User: The target is a DUF3846 domain-containing protein from Actinomadura.

Target sequence: MMDRKALVLTHTGQLSQLQLPDQGPGDVVGRAIREAIECAYFEVVRLTDAWDMWLDEEGLFSKPLNLYATALGYQYGRIYHPLRGAVLFATADAHGDTLGLTPDQAAALRAQLTGLEIFPPVSVAS

Starting antibody, numbered sequentially along each chain: VH: EVQLVQSGAEVKKPGESLKISCKGSGYRFTSRGIHWVRQAPGQRLEWMGSINTYDGEPAYNQKFKDRFVFSLDTSVSTAYLQISSLKAEDTAVYYCARSELLAFDYWGQGTTVTVSS VL: DIQMTQSPSSVSASVGDRVTITCSASQGIESALNWYQQKPGKAPKLLIYHADYLQSGVPSRFSGSGSGTDFTLTISSLQPEDFATYYCQYLRRTSGTFGGGTKLEIK

A model of the two together, with the target as the first chain:
Amino acid sequence: MMDRKALVLTHTGQLSQLQLPDQGPGDVVGRAIREAIECAYFEVVRLTDAWDMWLDEEGLFSKPLNLYATALGYQYGRIYHPLRGAVLFATADAHGDTLGLTPDQAAALRAQLTGLEIFPPVSVAS
Amino acid sequence: EVQLVQSGAEVKKPGESLKISCKGSGYRFTSRGIHWVRQAPGQRLEWMGSINTYDGEPAYNQKFKDRFVFSLDTSVSTAYLQISSLKAEDTAVYYCARSELLAFDYWGQGTTVTVSS
Amino acid sequence: DIQMTQSPSSVSASVGDRVTITCSASQGIESALNWYQQKPGKAPKLLIYHADYLQSGVPSRFSGSGSGTDFTLTISSLQPEDFATYYCQYLRRTSGTFGGGTKLEIK
């Protein structure tokens, strides 16, 4: 049974854990993601084979800069413009279905984020 | 390589219906929205609406909320545009396009629809 | 609904010329404005997104500017392959409008 955990990174640099719901009717996973990053419509940036980064499709028009997500996206060469609002990290299977991060994937992502040379640094919430 | 490949040209009579397909490849299909754009001969581009490829929820331009239906089959990475009760003024090229942060970074080749008696 | 007014409707110019095309929104749209190039019989191609970001693979002679209601696309030194129709676009997930287009022709 795969762990159903995602990481959420706010524009203020707070990194927290979220339990994704099991797949179910009415797109419960998509609703949980939209609620976690506070958006009506989302988009996904594939940072690596291990990490998908979910973001507000409309965030550029209304949300504060997320310097941490922007720096990470630039670091992996996936974006060339600012990202805004909170982002959510998860992974996917070979069919593209959303999965929670494994412990190794989550640990590697936390290390990347806390290692960014941005002040104040990313803080891991309890 | 990202590609959107549309179904072939259609010649129809008024009152018939048709369904245009748009198959995406080279990216995770459910990661980006699909939009539909119409261009009548010699006319400007017209935005028809969008479909959220993750949950299948459509949004229509008010002009196109009747007779036009967007749908998906995510198992084959394909979006569909269905037009019912065809009229002569539906004669146009229909494009699908992928949205990245609300810009159309990749377009299908277009499907020419001709409606005549 | 937001209306997009694009001008001029056509421009006649020579290779090497500087060309400016304008687009005006009927109300403020912040930076939600894209520019596309379309050649006859082909799908449009994205040039500029969110008013002033250059799309990957587009030559640097293309640039965009503006915010709010007034936007411009500039081609600093026309090349033979730039003769096409250009469209501006306002877009949100639930609403969108293209400008009327600007046909750029060889003089």

Advisor: Nothing here is measured: every structure and every effect on binding is a model's prediction.

User: Trial 1 combines VH S99E, VL S31R and VL A32L. VH S99 grazes target E43 and E57, while VL S31 brushes target F61 and VL A32 packs against it. Is the variant predicted to be affinity-enhancing, affinity-reducing or neutral?

Advisor: Strongly affinity-reducing, with no reliable binding geometry. A glutamate beside two target acids may be repelled, and the larger VL side chains may crowd F61.

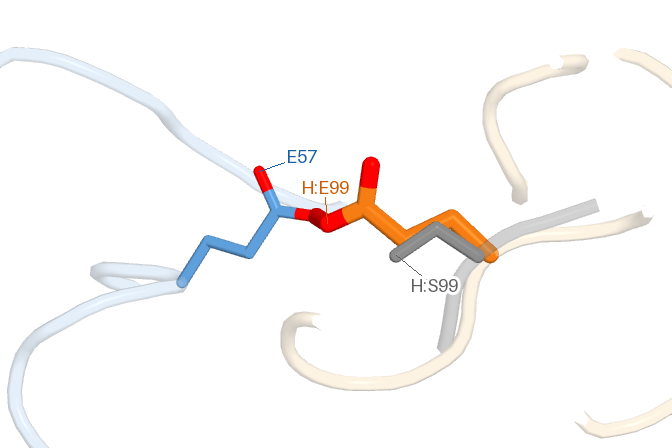
VH S99E near target E57, with the old side chain gray, the new one orange and target residues blue. Dashes in these pictures mark polar contacts in a single prediction; the text goes by what most predictions agree on, which may be fewer bonds.

User: Trial 2 is VH Y54M. The tyrosine lies against target D27, G30, F42 and W54. Which should bind more tightly, the variant or the working design?

Advisor: The working design, by a wide predicted margin. The variant finds no convincing placement, suggesting that flexible methionine cannot replace a flat ring against this partly aromatic patch.

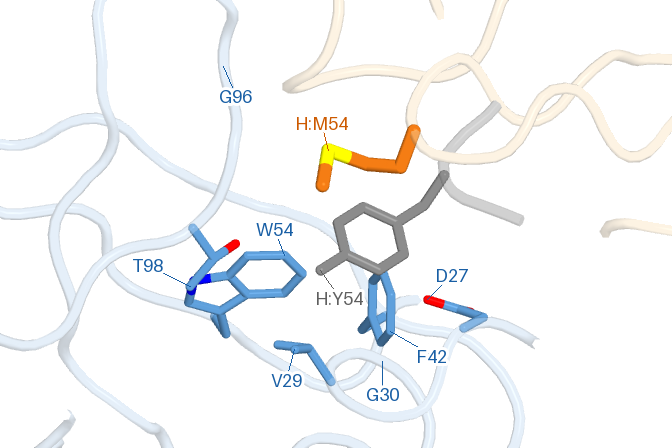
VH Y54M with target D27, G30, F42 and W54.

User: Trial 3 makes VH Y54F at that same patch, plus VL A32G and VL R92S, both at residues touching target F61. What happens to predicted affinity?

Advisor: It falls, and the pose becomes uncertain. The ring survives, but losing its hydroxyl or trimming the side chains around F61 could each be costly.

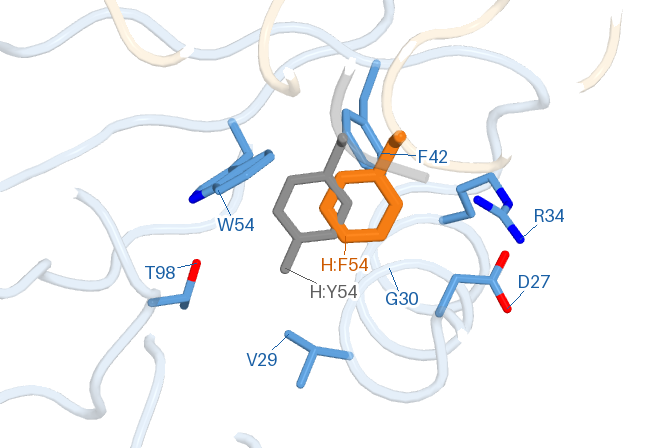
VH Y54F with target D27, G30, F42 and W54.

User: Trial 4 takes VL R92, which rests on target F61, and makes VL R92V alone. How would you classify the prediction?

Advisor: Sharply affinity-reducing, with no dependable docking. Arginine probably supplies both reach toward F61 and a charge suited to this acidic surface.

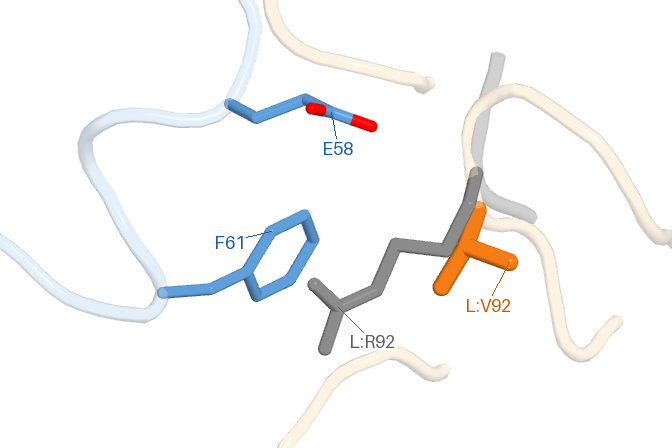
VL R92V with target E58 and F61.

User: Trial 5 pairs VH R32F with VH D55R. VH R32 forms a salt bridge with target E43 and a hydrogen bond to the V44 backbone. VH D55 sits against target D27 and pairs with R34. Which design is predicted to bind better?

Advisor: The working design, by far. The variant's position is unresolved. Both salt-bridging residues are gone, and the new arginine may repel target R34, but the effects cannot be separated.

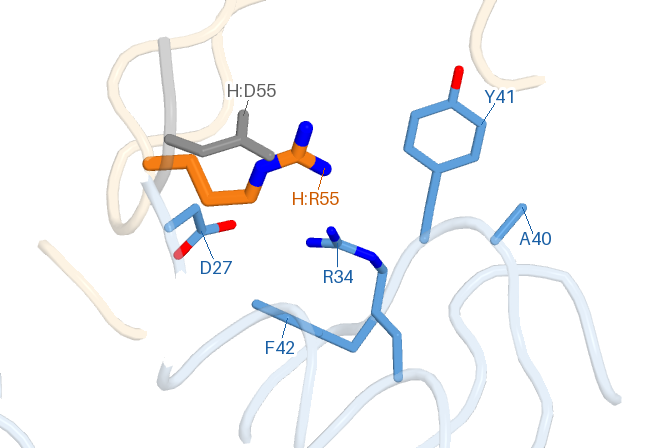
VH D55R with target D27, R34 and F42.

User: Trial 6 is VH L101I with VL Y53I. The leucine packs against target E43, E57 and H81, and its backbone hydrogen-bonds to E43. The tyrosine contacts target H81 and P82. What does this do to modelled affinity?

Advisor: It lowers it greatly, leaving no trustworthy pose. Branching near the backbone may fit poorly at VH 101, or the VL ring may be missed.

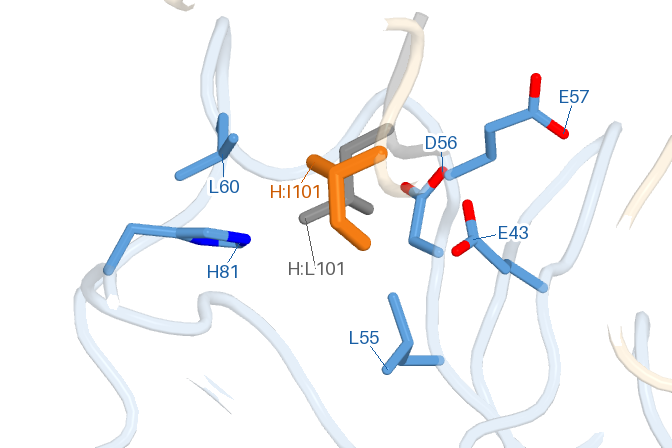
VH L101I with target E43, E57 and H81.

User: Trial 7 changes that same leucine, amid target E43, E57 and H81, by VH L101S alone. Enhancing, reducing or neutral?

Advisor: Predicted to be affinity-enhancing, so it becomes the working design. Serine keeps the backbone bond and adds hydrogen bonds to target E43 and H81. VL Y49 also bonds to H81, although VH R32 loses its salt bridge. A small hydroxyl seems to suit these polar neighbors better than a hydrocarbon.

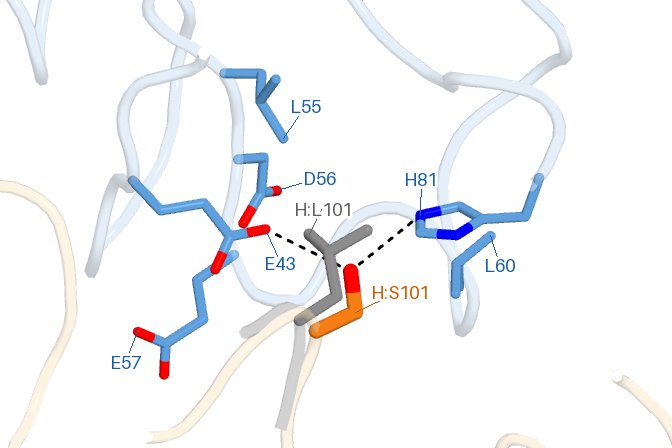
VH L101S with target E43, E57 and H81.

User: Trial 8 is VH D55T. The aspartate now lies against target D27, a like charge. Which binds more tightly in the model?

Advisor: The working design. Threonine still touches D27 and removes the apparent repulsion, so the contacts do not explain the predicted decline.

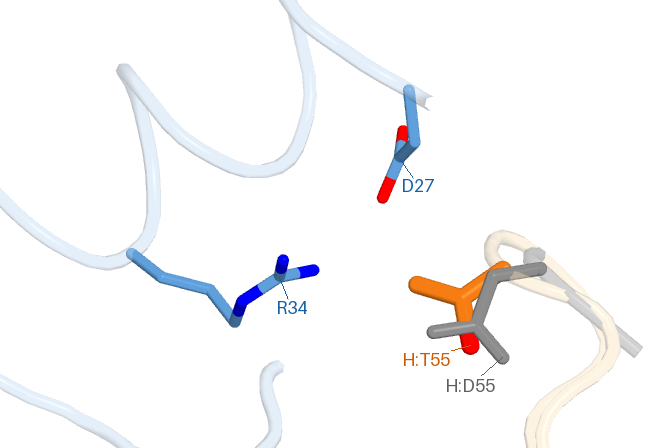
VH D55T with target D27 and R34.

User: Trial 9 combines VH N52S and VH E100F. The asparagine only skims target Y41, and the glutamate skims target E43 and H81. What is the expected effect on affinity?

Advisor: It rises, and both substitutions are kept. VH F100 packs against target H81, VH S52 makes no lasting contact, and VH S101 loses its side-chain bond to E43. Trading an acid near E43 for a ring plausibly helps, though neither change is tried alone.

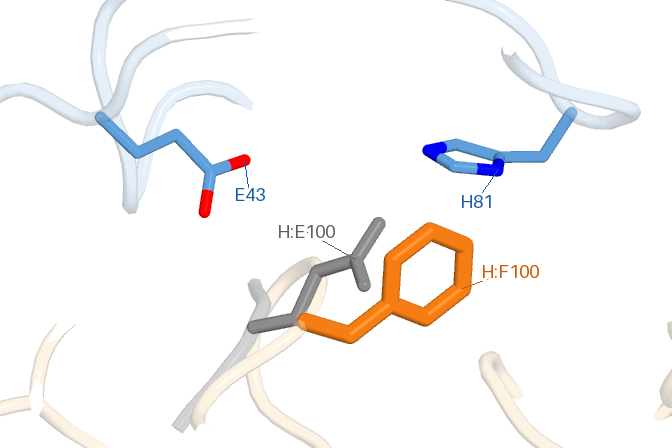
VH E100F with target E43 and H81.

User: Trial 10 tries VH D55T in this new background, where the aspartate remains near target D27 without packing against it. How is it classified?

Advisor: Heavily affinity-reducing in the prediction. Threonine only grazes target D27 and R34, and VH Y54 loses a recently gained hydrogen bond to the target G30 backbone. Disturbing that neighbor may contribute.

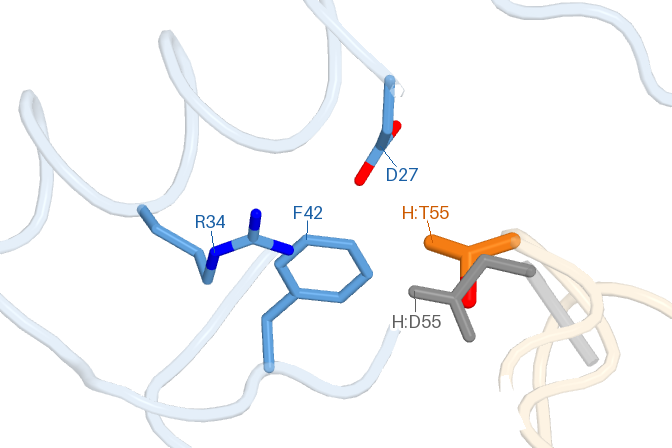
VH D55T with target D27, R34 and F42.

User: Trial 11 is VH R32L with VL E30K. The arginine hydrogen-bonds to the target V44 backbone, and the glutamate leans on target F61. Which design has the stronger predicted binding?

Advisor: The variant, which becomes the working design. VH L32 packs against target E43, VH S101 regains its bond there, and VL K30 lightly touches target F61 and S62. The arginine may be dispensable with its salt bridge already gone, and lysine may better match the acidic target. The credit belongs to the pair.

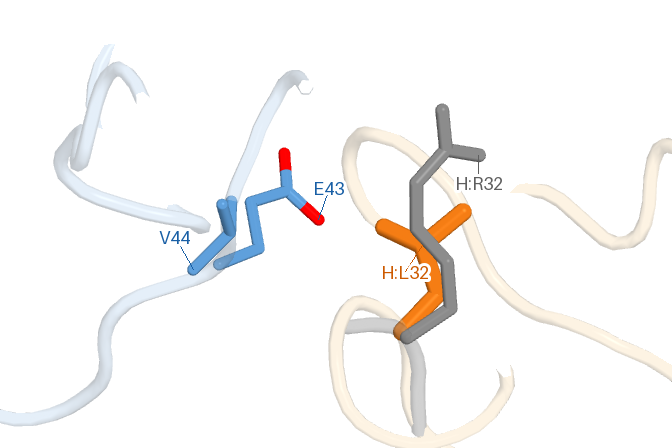
VH R32L with target E43 and V44.

User: Trial 12 makes VH Y54L, S99W and F100R. VH Y54 contacts target F42 and W54 and hydrogen-bonds to D27 and G30. VH S99 grazes target E43, and VH F100 covers target E43, V45 and H81. Where does predicted affinity go?

Advisor: Steeply down, with no settled binding mode. Losing two well-packed rings could explain it, as could forcing tryptophan into a serine's space.

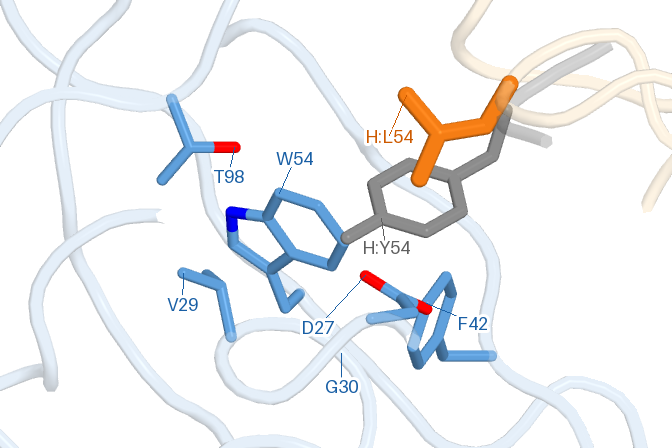
VH Y54L, laid onto the earlier design's pose, with target D27, G30, F42 and W54.

User: Trial 13 joins VH G33S, VH D55T and VL S31V. The glycine has no stable contact, the aspartate is near target D27, and the serine brushes target F61. What class does the model give it?

Advisor: Affinity-enhancing by prediction, and all three carry forward. VH S33 grazes target E57, VH T55 packs against D27, and VL V31 against L60. VH Y54 shifts its hydrogen bonding to target T98, and VH F100 reaches I79. Since VH D55T alone fares worse in both earlier settings, the gain may come from its companions, such as valine's hydrophobic contact, or from the changed context.

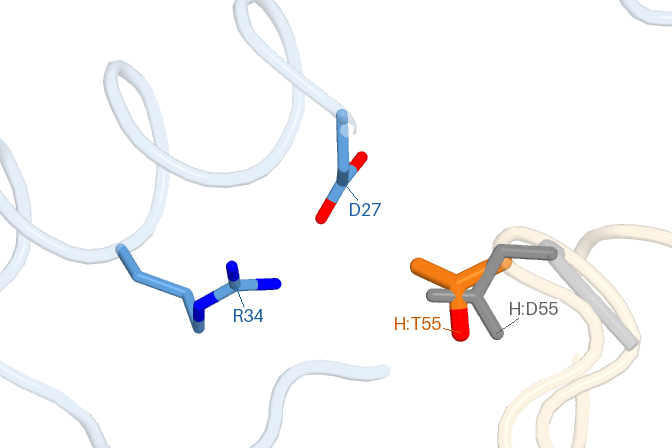
VH D55T with target D27 and R34.

User: Trial 14 is VH T55V with VL R92Y. The threonine touches target D27, while the arginine packs against target E58 and F61 and forms a salt bridge with E58. Which should bind more tightly?

Advisor: The working design is predicted to be much stronger. Both replacements keep the packing, but tyrosine cannot form the salt bridge, and VL R93 switches from target E57 to E58. Disrupted charge pairing is a likely cause, though valine beside an acid may also hurt.

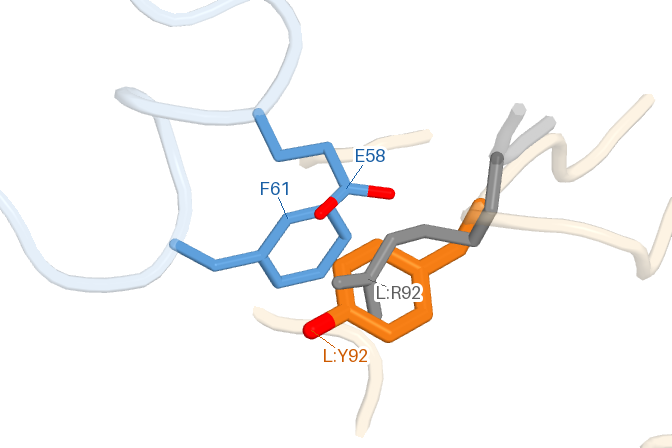
VL R92Y with target E58 and F61.

User: Trial 15 makes VH T30G, L32P and S33E. The threonine skims target G96, the leucine packs against E43, and the serine grazes E57. What happens to computed affinity?

Advisor: It drops. Glycine and proline make no steady contact, the new glutamate sits near target E57, and VH S31 loses its backbone bond to target V44. Charge repulsion and a distorted loop are both plausible.

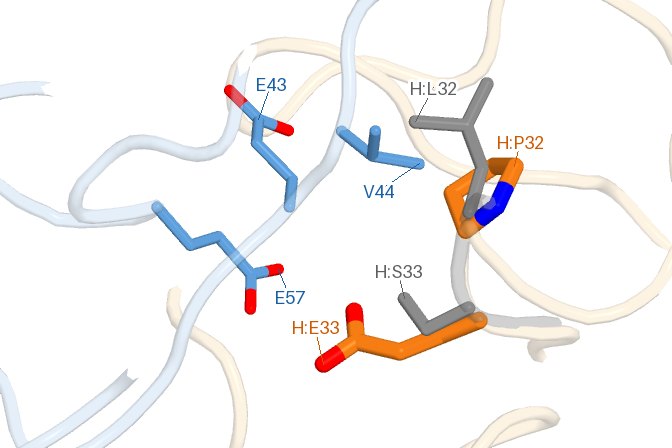
VH L32P and S33E with target E43, V44 and E57.

User: Trial 16 is VH S31D. The serine packs against target V44, and their backbones share a hydrogen bond. Enhancing, reducing or neutral?

Advisor: Predicted to be about neutral, so the working design stays. Aspartate keeps both interactions, probably because they depend mostly on the main chain.

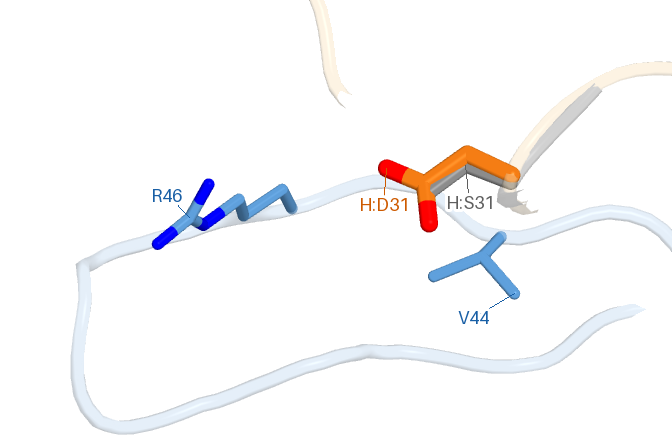
VH S31D with target V44 and R46.

User: Which design is best overall?

Advisor: The trial 13 design, predicted to bind far better than the start, with a confidently modelled interface. It carries VH R32L, G33S, N52S, D55T, E100F and L101S, plus VL E30K and S31V.

Final sequence: VH: EVQLVQSGAEVKKPGESLKISCKGSGYRFTSLSIHWVRQAPGQRLEWMGSISTYTGEPAYNQKFKDRFVFSLDTSVSTAYLQISSLKAEDTAVYYCARSFSLAFDYWGQGTTVTVSS VL: DIQMTQSPSSVSASVGDRVTITCSASQGIKVALNWYQQKPGKAPKLLIYHADYLQSGVPSRFSGSGSGTDFTLTISSLQPEDFATYYCQYLRRTSGTFGGGTKLEIK

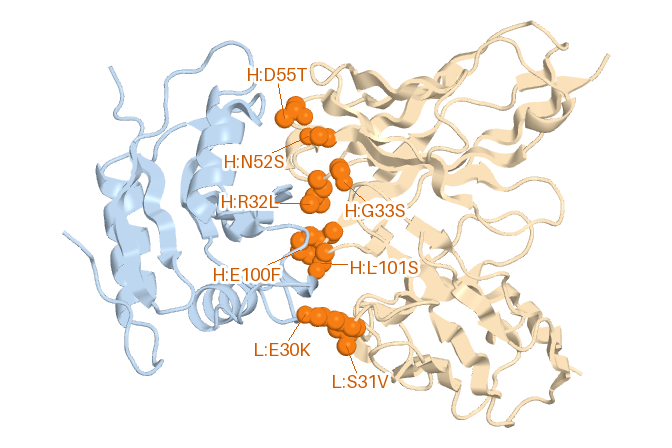
The whole final complex, with the target pale blue, the binder pale orange and side chains that differ from the start as orange spheres.

User: What does this target want from a binder?

Advisor: The predictions favor tyrosine at VH 54 against target F42 and W54, and a small polar residue at VH 101 bonding to target H81. They also favor arginines at VL 92 and 93, paired with target E58 and E57. VH R28 pairs with target D52, and VH 31 holds V44 through its backbone.

Support for the nonpolar contacts is less direct, coming from combined changes or the structure alone. These are VH F100 across target V45, I79 and H81, VH L32 on E43, VL V31 on L60, and VH L102 and VL A32 on F61. VL Y49 and Y53 flank target H81.

The predictions argue against replacing VH Y54 or VL R92 and, more tentatively, against acids near target E43 and E57, bulk at VH 99 or proline at VH 32. Removing an apparent charge clash, as at VH 55, is not enough by itself to improve predicted binding.